Mutations in a minibinder designed against an Actinomycetes cupin domain-containing protein

The starting design was an 89-residue helical minibinder, modelled with its second helix lying across strands and adjoining loops of the target, a cupin domain-containing protein from Actinomycetes. All structures and mutational effects described here came from computational prediction, and none was measured.

Target sequence: MSPPHAGLRAEVIEGTLPAGAAIAYDEPPVPGLEQHLWLLQGRLRLTVQGDTHDLEPGDSLRFRLRGPSRFDCPGPTPARYVLTLVLP

Starting design: SLRAAFREVLRELRRYVRENPTPEALKLYEQFKILQLVALSGERESARRKEELMASLFRSIVSDADGVSESTREEMEVVYREAQRALRQ

Co-folded model of the target and the binder:
């Protein structure tokens, strides 16, 4: 009889980034990690591979991490988002 | 179980983020979620590759964990070591 499941492939994070704050990764936590971000409230600026994406509530963005990445919340309110992480 | 051990630490870290709503706390939580994902992933990655990814992630986690209690840091390390052990079996 074969085993039922191989293991986790994906995780979901709900996060709130305070106004004026930023999270940066100098390199991908996992090279090639796929991220789906859905912005629920506030404003969020994502910088990936030198490209900057300005998101408003209801916007989403899917990308794979290849280098540095940065999430900025320009404000004036916090940014609330859902981030799905998928292993390559 | 390893899954339950991760769940307990992640509950503590989520509480920490709620009580300390800073970008540093959120990043720590996100990094530990990614560690869990790698550790509990199936056979998509070799054991050696997973061990390398986990080690790199945990170094970053430790460097970002200054604001977390010593007890929580100890639990995080215990879970990490349990994950390493599981890979080697």
């Amino acid at each position: 009889m074969s085993p039922p499941h191989a293991g986790l492939r994906a995780e979901v994070i709900e996060g709130t980034l305070p106004a004026g704050a930023a999270i940066a990764y100098d390199e991908p936590p996992v090279p090639g990690l796929e991220q789906h971000l859905w912005l629920l409230q506030g404003r969020l600026r994502l910088t990936v591979q030198g490209d900057t994406h300005d998101l408003e509530p209801g916007d989403s963005l899917r990308f794979r991490l290849r280098g540095p990445s940065r999430f900025d919340c320009p404000g004036p309110t916090p940014a609330r988002y859902v981030l799905t992480l998928v292993l390559p | 179980s390893l899954r339950a051990a991760f769940r307990e630490v992640l509950r503590e870290l989520r509480r920490y983020v709620r009580e300390n709503p800073t970008p540093e706390a959120l990043k720590l939580y996100e990094q530990f979620k990614i560690l869990q994902l790698v550790a509990l992933s199936g056979e998509r990655e070799s054991a050696r590759r997973k061990e390398e990814l986990m080690a790199s992630l945990f170094r970053s986690i430790v460097s970002d964990a200054d604001g977390v209690s010593e007890s929580t840091r100890e639990e995080m390390e215990v879970v990490y070591r349990e994950a390493q052990r599981a890979l080697r079996q």

Below, target residues are identified as such, and all others belong to the binder. At one end of helix 2, Leu26 rested against target Leu17, Ile23 and Tyr81. Tyr29 and Glu30 lay against target Ile13, with Glu30 also hydrogen-bonded to target Tyr25 and Tyr81. Further along, Lys33 formed a salt bridge with target Glu11, Ile34 met target Pro29 and Leu85, and Leu37 sat between target residues 8–11 and target Leu85 and Leu87. From helix 3, Leu53 and Leu57 reached target Val30 and Pro29, respectively. Each round was built on, and compared with, the best design up to that point, called the template.

1. The combination of Arg3Asn, Leu26Tyr, Ile34Leu and Arg44Ala ranked far lower than the starting design. Tyr26 left the hydrophobic cluster of target Leu17, Ile23 and Tyr81 for target Thr16, suggesting that its ring did not fit where leucine had. Leu34 kept the isoleucine's contacts, but hydrogen bonds from Lys33 to the target Val12 backbone and from Gln36 to target Glu11 disappeared. No single mutation could be held responsible.

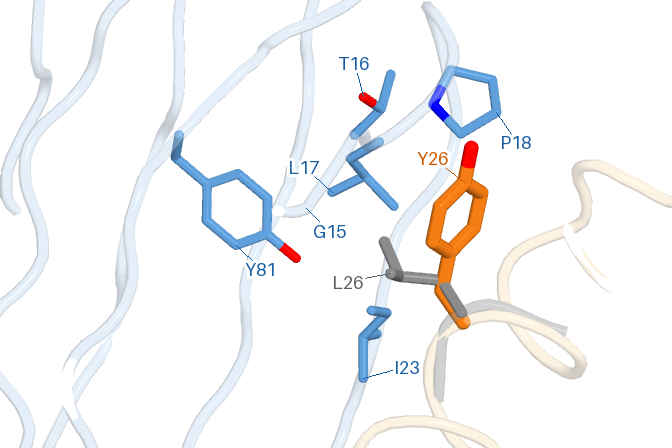
Leu26Tyr near target Leu17, Thr16, Ile23 and Tyr81, with the old side chain gray, the new one orange and target residues blue. In every panel, a dashed line is a polar contact in that particular model; a bond that most other predictions lack is treated as absent in the text.

2. Arg81Glu left the ranking essentially unchanged and was not kept. This helix 4 position had no stable contact with the target in either charge state. The bond from Lys33 to the target Val12 backbone was lost again, so it probably mattered little.

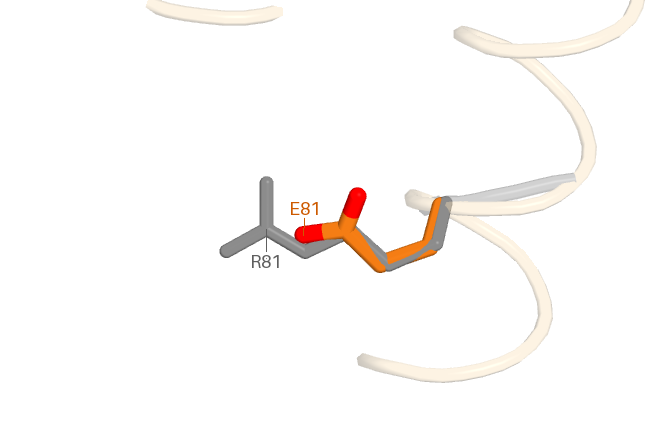
Arg81Glu, with no target residue close enough to be drawn.

3. With Gln31Leu, Gln36Tyr, Leu40Asn and Thr72Ile, predicted affinity increased, and this variant became the template. Leu31 retained contact with target Tyr25 and added target Pro29. Tyr36 exchanged a hydrogen bond to target Glu11 for packing against that residue and target Leu8, which Arg3 now also lay against. Asn40 preserved the main-chain hydrogen bond to target Leu8, and Ile72 stayed outside the interface. Greater burial of nonpolar surface was a plausible explanation, although the mutations were not separated.

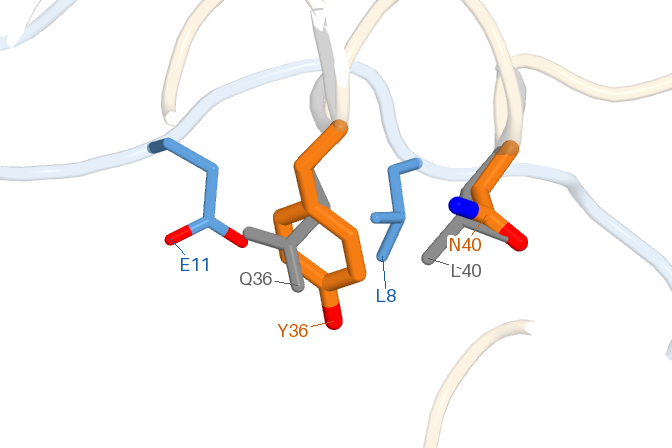
Leu40Asn and Gln36Tyr beside target Leu8 and Glu11.

4. Pro23Ala scored about level with the template and was set aside. Proline had rested on target Ala21, whereas alanine only grazed that residue and its neighbours. The contact at this tip of helix 2 appeared to contribute little.

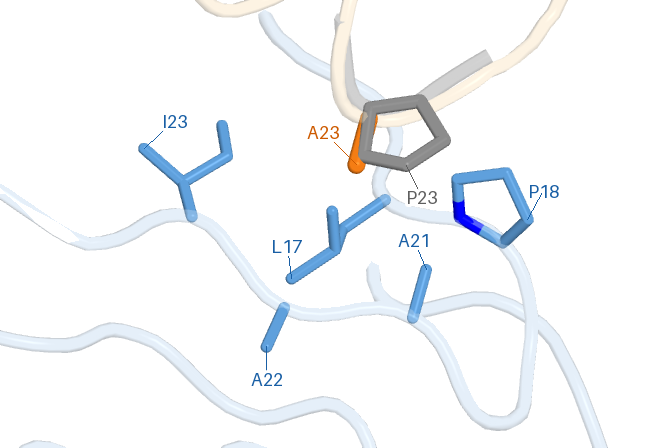
Pro23Ala with target Leu17, Pro18, Ala21, Ala22 and Ile23.

5. A variant carrying Tyr16Phe, Tyr29Leu, Ile34Thr and Met54Leu ranked lower. Leu29 scarcely reached target Ile13, and the smaller, more polar Thr34 made only glancing contact with target Pro29, Leu33 and Leu85, where isoleucine had packed. Since positions 16 and 54 lay outside the interface, loosened packing at 29, 34 or both was the likelier cause.

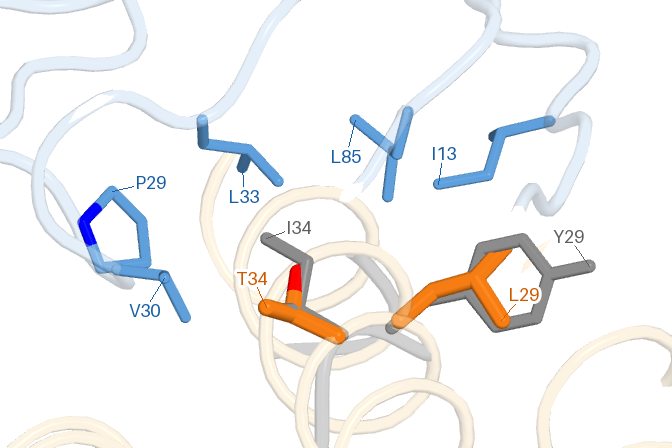
Ile34Thr and Tyr29Leu with target Ile13, Pro29, Val30, Leu33 and Leu85.

6. Tyr29Ile alone produced a large decrease in predicted affinity. Isoleucine made no lasting contact with the target, leaving target Ile13 without the tyrosine ring against it, and Leu26 slipped off target Tyr81. Hydrophobicity alone was evidently insufficient here; the reach and broad face of the ring seemed to matter.

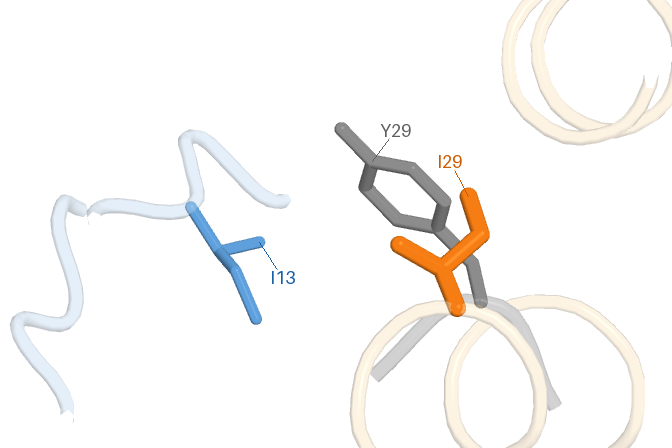
Tyr29Ile next to target Ile13.

7. Together, Pro23Val, Glu30Ala, Arg44Val and Leu53Met scored far below the template. The complex could not be modelled reliably, so no new contacts could be assigned. Alanine necessarily removed the hydrogen bonds of Glu30 to target Tyr25 and Tyr81, making it a leading suspect, but the residues touching target Ala21, Arg9 and Val30 had changed as well.

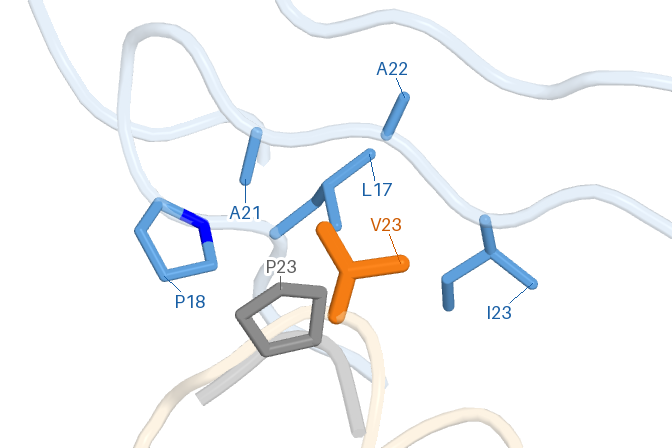
Pro23Val, with the variant laid onto the earlier design's pose, near target Leu17, Pro18, Ala21 and Ile23.

8. Asn40Thr made no appreciable difference to predicted affinity, and Asn40 stayed. The main-chain bond to target Leu8 was lost, along with the packing of positions 3, 36, 37 and 40 against it, while the Gly42 backbone gained a hydrogen bond to target Arg9. This target loop apparently accepted more than one arrangement.

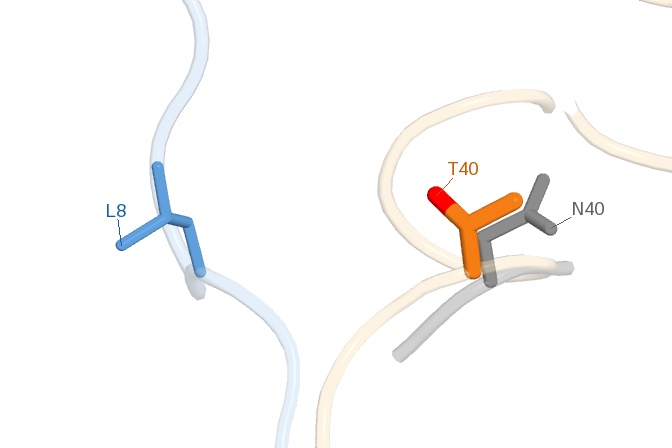
Asn40Thr beside target Leu8.

9. When Arg14Asn, Leu26Ile, Ile34Thr and Gly42Ala were combined, the design ranked far lower. Its placement on the target was too uncertain for contacts to be read. Arg14 and Gly42 had only brushed the target, whereas Leu26 and Ile34 had occupied hydrophobic patches that a β-branched isoleucine and a smaller threonine, respectively, may have filled poorly.

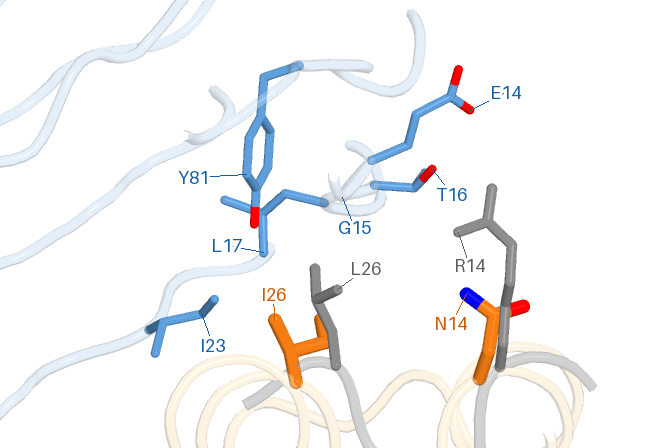
Leu26Ile and Arg14Asn with target Glu14, Leu17, Ile23 and Tyr81.

10. Asn40Phe ranked about the same as the template and was not adopted. Phenylalanine kept both the packing against target Leu8 and the hydrogen bond to it, which required only main-chain atoms. Together with round 8, this indicated little side-chain preference at position 40.

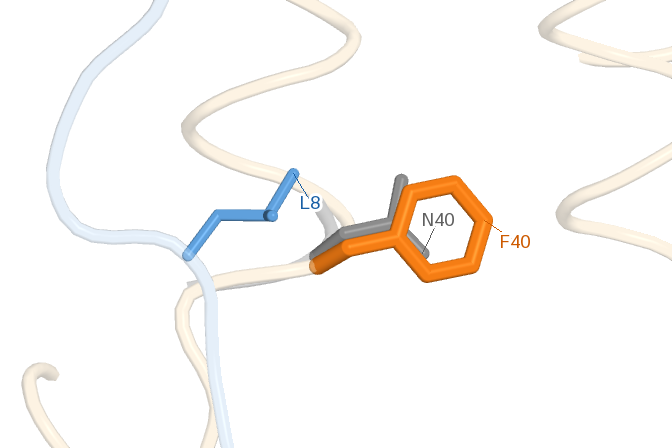
Asn40Phe beside target Leu8.

11. Predicted affinity decreased sharply with Tyr29Leu, Lys33Leu, Ile34Tyr and Leu53Val. Leu29 lost target Ile13, Leu33 could not form the salt bridge to target Glu11, and Val53 no longer packed against target Val30. Tyr34 extended to target Tyr25 and Val30 and hydrogen-bonded to target Gln35, but Leu26 lost target Leu17 and Leu31 lost target Pro29. The larger ring may have displaced the helix, although the other losses could also have accounted for the result.

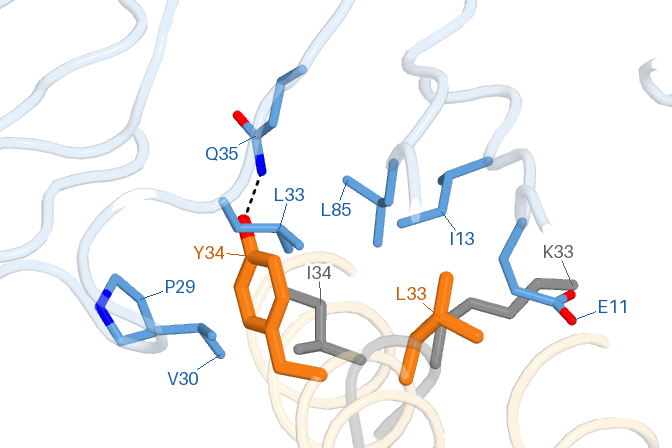
Ile34Tyr and Lys33Leu with target Glu11, Ile13, Pro29, Leu33, Gln35 and Leu85.

12. Tyr29Val scored far below the template. As with isoleucine, contact with target Ile13 vanished and Leu26 parted from target Tyr81. The repetition suggested that Tyr29 both covered target Ile13 and helped to seat this end of the helix.

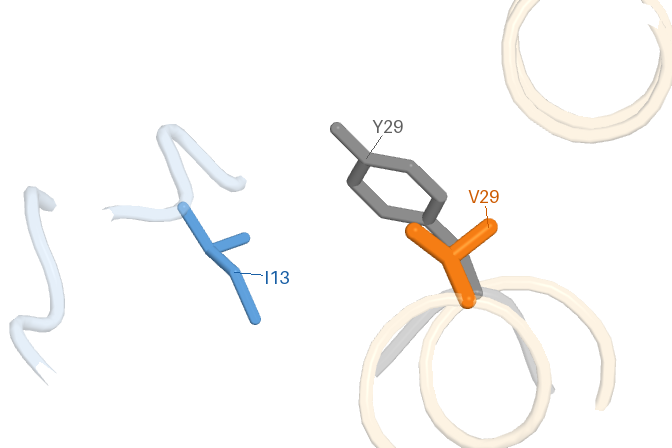
Tyr29Val next to target Ile13.

13. Glu45Tyr ranked higher and was carried forward as the new template. Glutamate, in the loop after helix 2, had made no steady contact, whereas tyrosine hydrogen-bonded to the backbone of target Pro88. Arg44 gained a bond to the same backbone and packed against target Leu87, and Lys33 reached target Leu85, although Leu37 lost target Arg9. The improvement probably came from fastening the loop to the end of the modelled target chain.

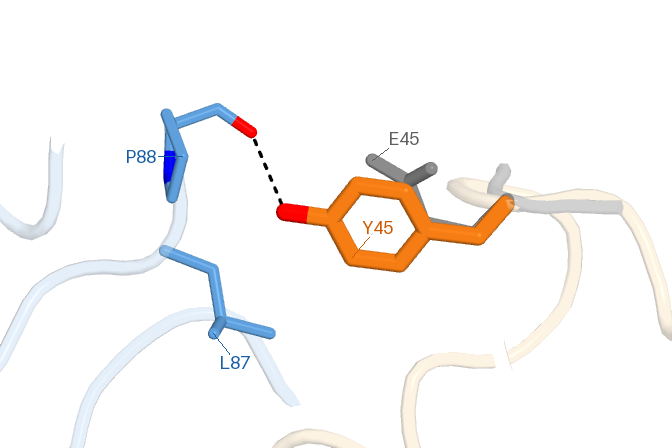
Glu45Tyr with target Leu87 and Pro88.

14. Leu37Arg decreased predicted affinity. Arginine formed a salt bridge with target Glu11, but both it and Lys33 lost contact with target Leu85, and Arg3 came away from target Ala6 and Leu8. A further charge pair, with a glutamate already engaged by Lys33, apparently did not compensate for the lost nonpolar packing.

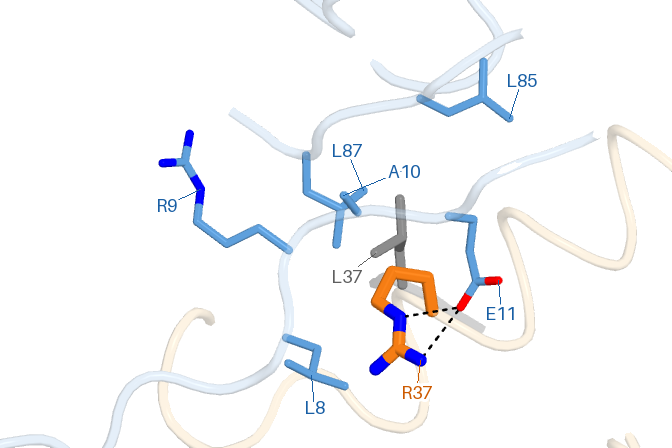
Leu37Arg among target Leu8, Arg9, Ala10, Glu11, Leu85 and Leu87.

15. Glu43Asp had no clear effect on the ranking, and the template stood. This loop position went from no stable contact to a marginal one with target His5. Arg3 lost its hydrogen bond to the target Ala6 backbone, which therefore seemed dispensable.

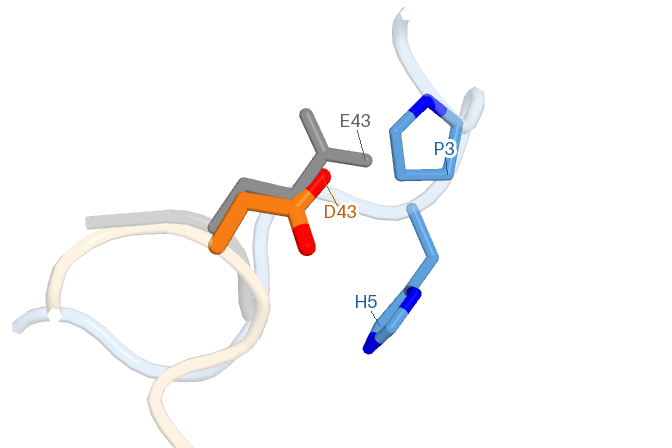
Glu43Asp near target Pro3 and His5.

16. The set of Arg3Ile, Leu31Lys, Leu37Gln and Gly42Ala ranked far lower. Lys31 kept target Tyr25 but lost target Pro29. Gln37 hydrogen-bonded to the target Leu85 backbone while giving up target Leu8 and Ala10. Positions 3, 36 and 40 also lost interactions with target Leu8, and Leu26 left target Tyr81. Placing polar side chains at two nonpolar sites was a likely, though not isolated, cause.

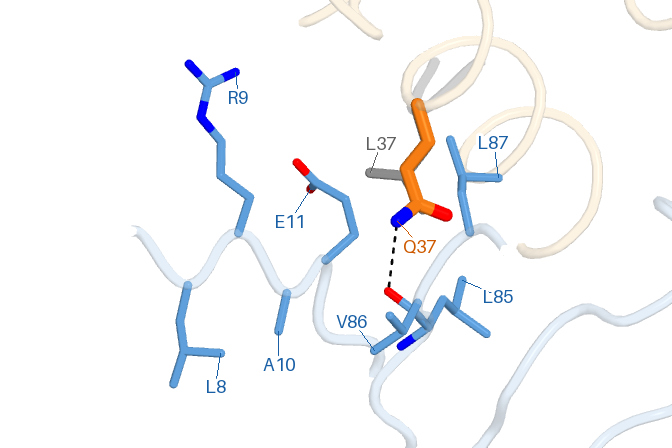
Leu37Gln among target Leu8, Ala10, Glu11, Leu85 and Leu87.

17. Arg3Lys, Glu30Lys, Ile34Tyr and Arg44Val together brought a large decrease in predicted affinity. Lys30 retained the hydrogen bond to target Tyr81 but not that to target Tyr25, which Leu31 also lost. Lys3 made no stable contact, and neither Val44 nor Tyr45 bonded to the target Pro88 backbone. Tyr34 again reached target Gln35, and Val44 removed a positive charge near target Arg9, but any benefit was outweighed.

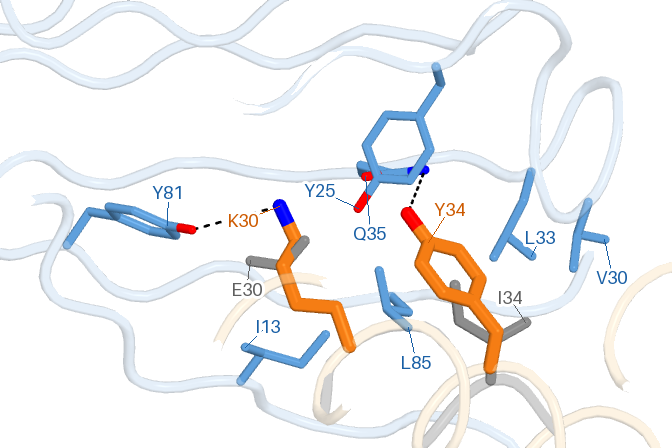
Ile34Tyr and Glu30Lys with target Ile13, Tyr25, Leu33, Gln35 and Tyr81.

18. A design with Lys27Gln, Leu31Val, Leu37Met and Ser41Val scored below the template. Gln27 reproduced the lysine's contacts, including the hydrogen bond to the target Ala24 backbone, and Val41 gained packing against target Arg9. However, the shorter Val31 missed target Pro29, and Met37 shifted from target Leu8 and Ala10 toward target Val86. These losses suggested that shape mattered as well as hydrophobicity.

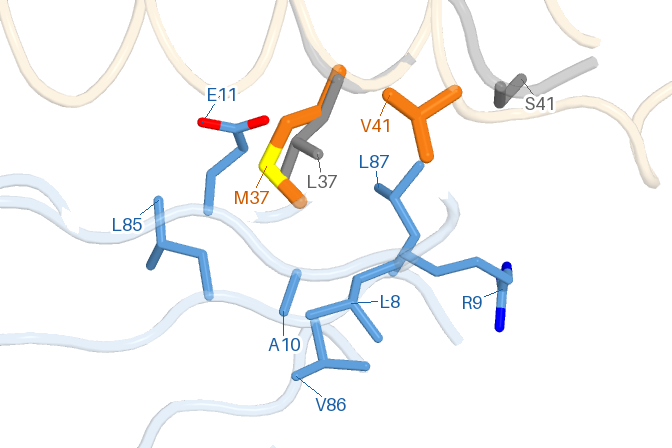
Leu37Met and Ser41Val with target Leu8, Arg9, Ala10, Leu85, Val86 and Leu87.

The best design overall was that of round 13, carrying Gln31Leu, Gln36Tyr, Leu40Asn, Glu45Tyr and Thr72Ile. It ranked far higher than the starting design, and its interface was predicted with confidence.

Final design: SLRAAFREVLRELRRYVRENPTPEALKLYELFKILYLVANSGERYSARRKEELMASLFRSIVSDADGVSESIREEMEVVYREAQRALRQ

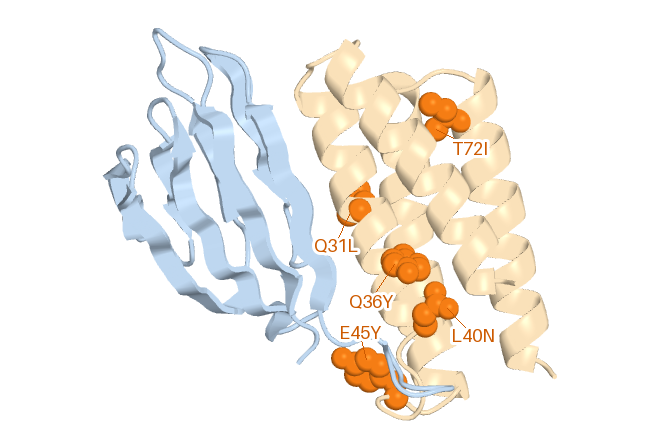
The final complex, with the target pale blue, the binder pale orange and side chains that differ from the start shown as orange spheres.

The predictions favored an interface carried by helix 2 and secured by the following loop. Single mutations gave the firmest evidence, supporting tyrosine at 29 against target Ile13, leucine over arginine at 37 beside target Leu85 and Leu87, and tyrosine at 45 bonded to target Pro88. Combined mutations pointed less directly to leucine at 26 against target Leu17, Ile23 and Tyr81, glutamate at 30 between target Tyr25 and Tyr81, and lysine at 33 opposite target Glu11. They also suggested leucine at 31 and isoleucine at 34 around target Pro29, and tyrosine at 36 against target Leu8 and Glu11. Positions 23, 40, 43 and 81 tolerated the single substitutions tested. The predictions argued against shorter aliphatic residues at 29, against polar or differently shaped replacements in the hydrophobic patches, and against trading close nonpolar packing for an extra salt bridge or hydrogen bond.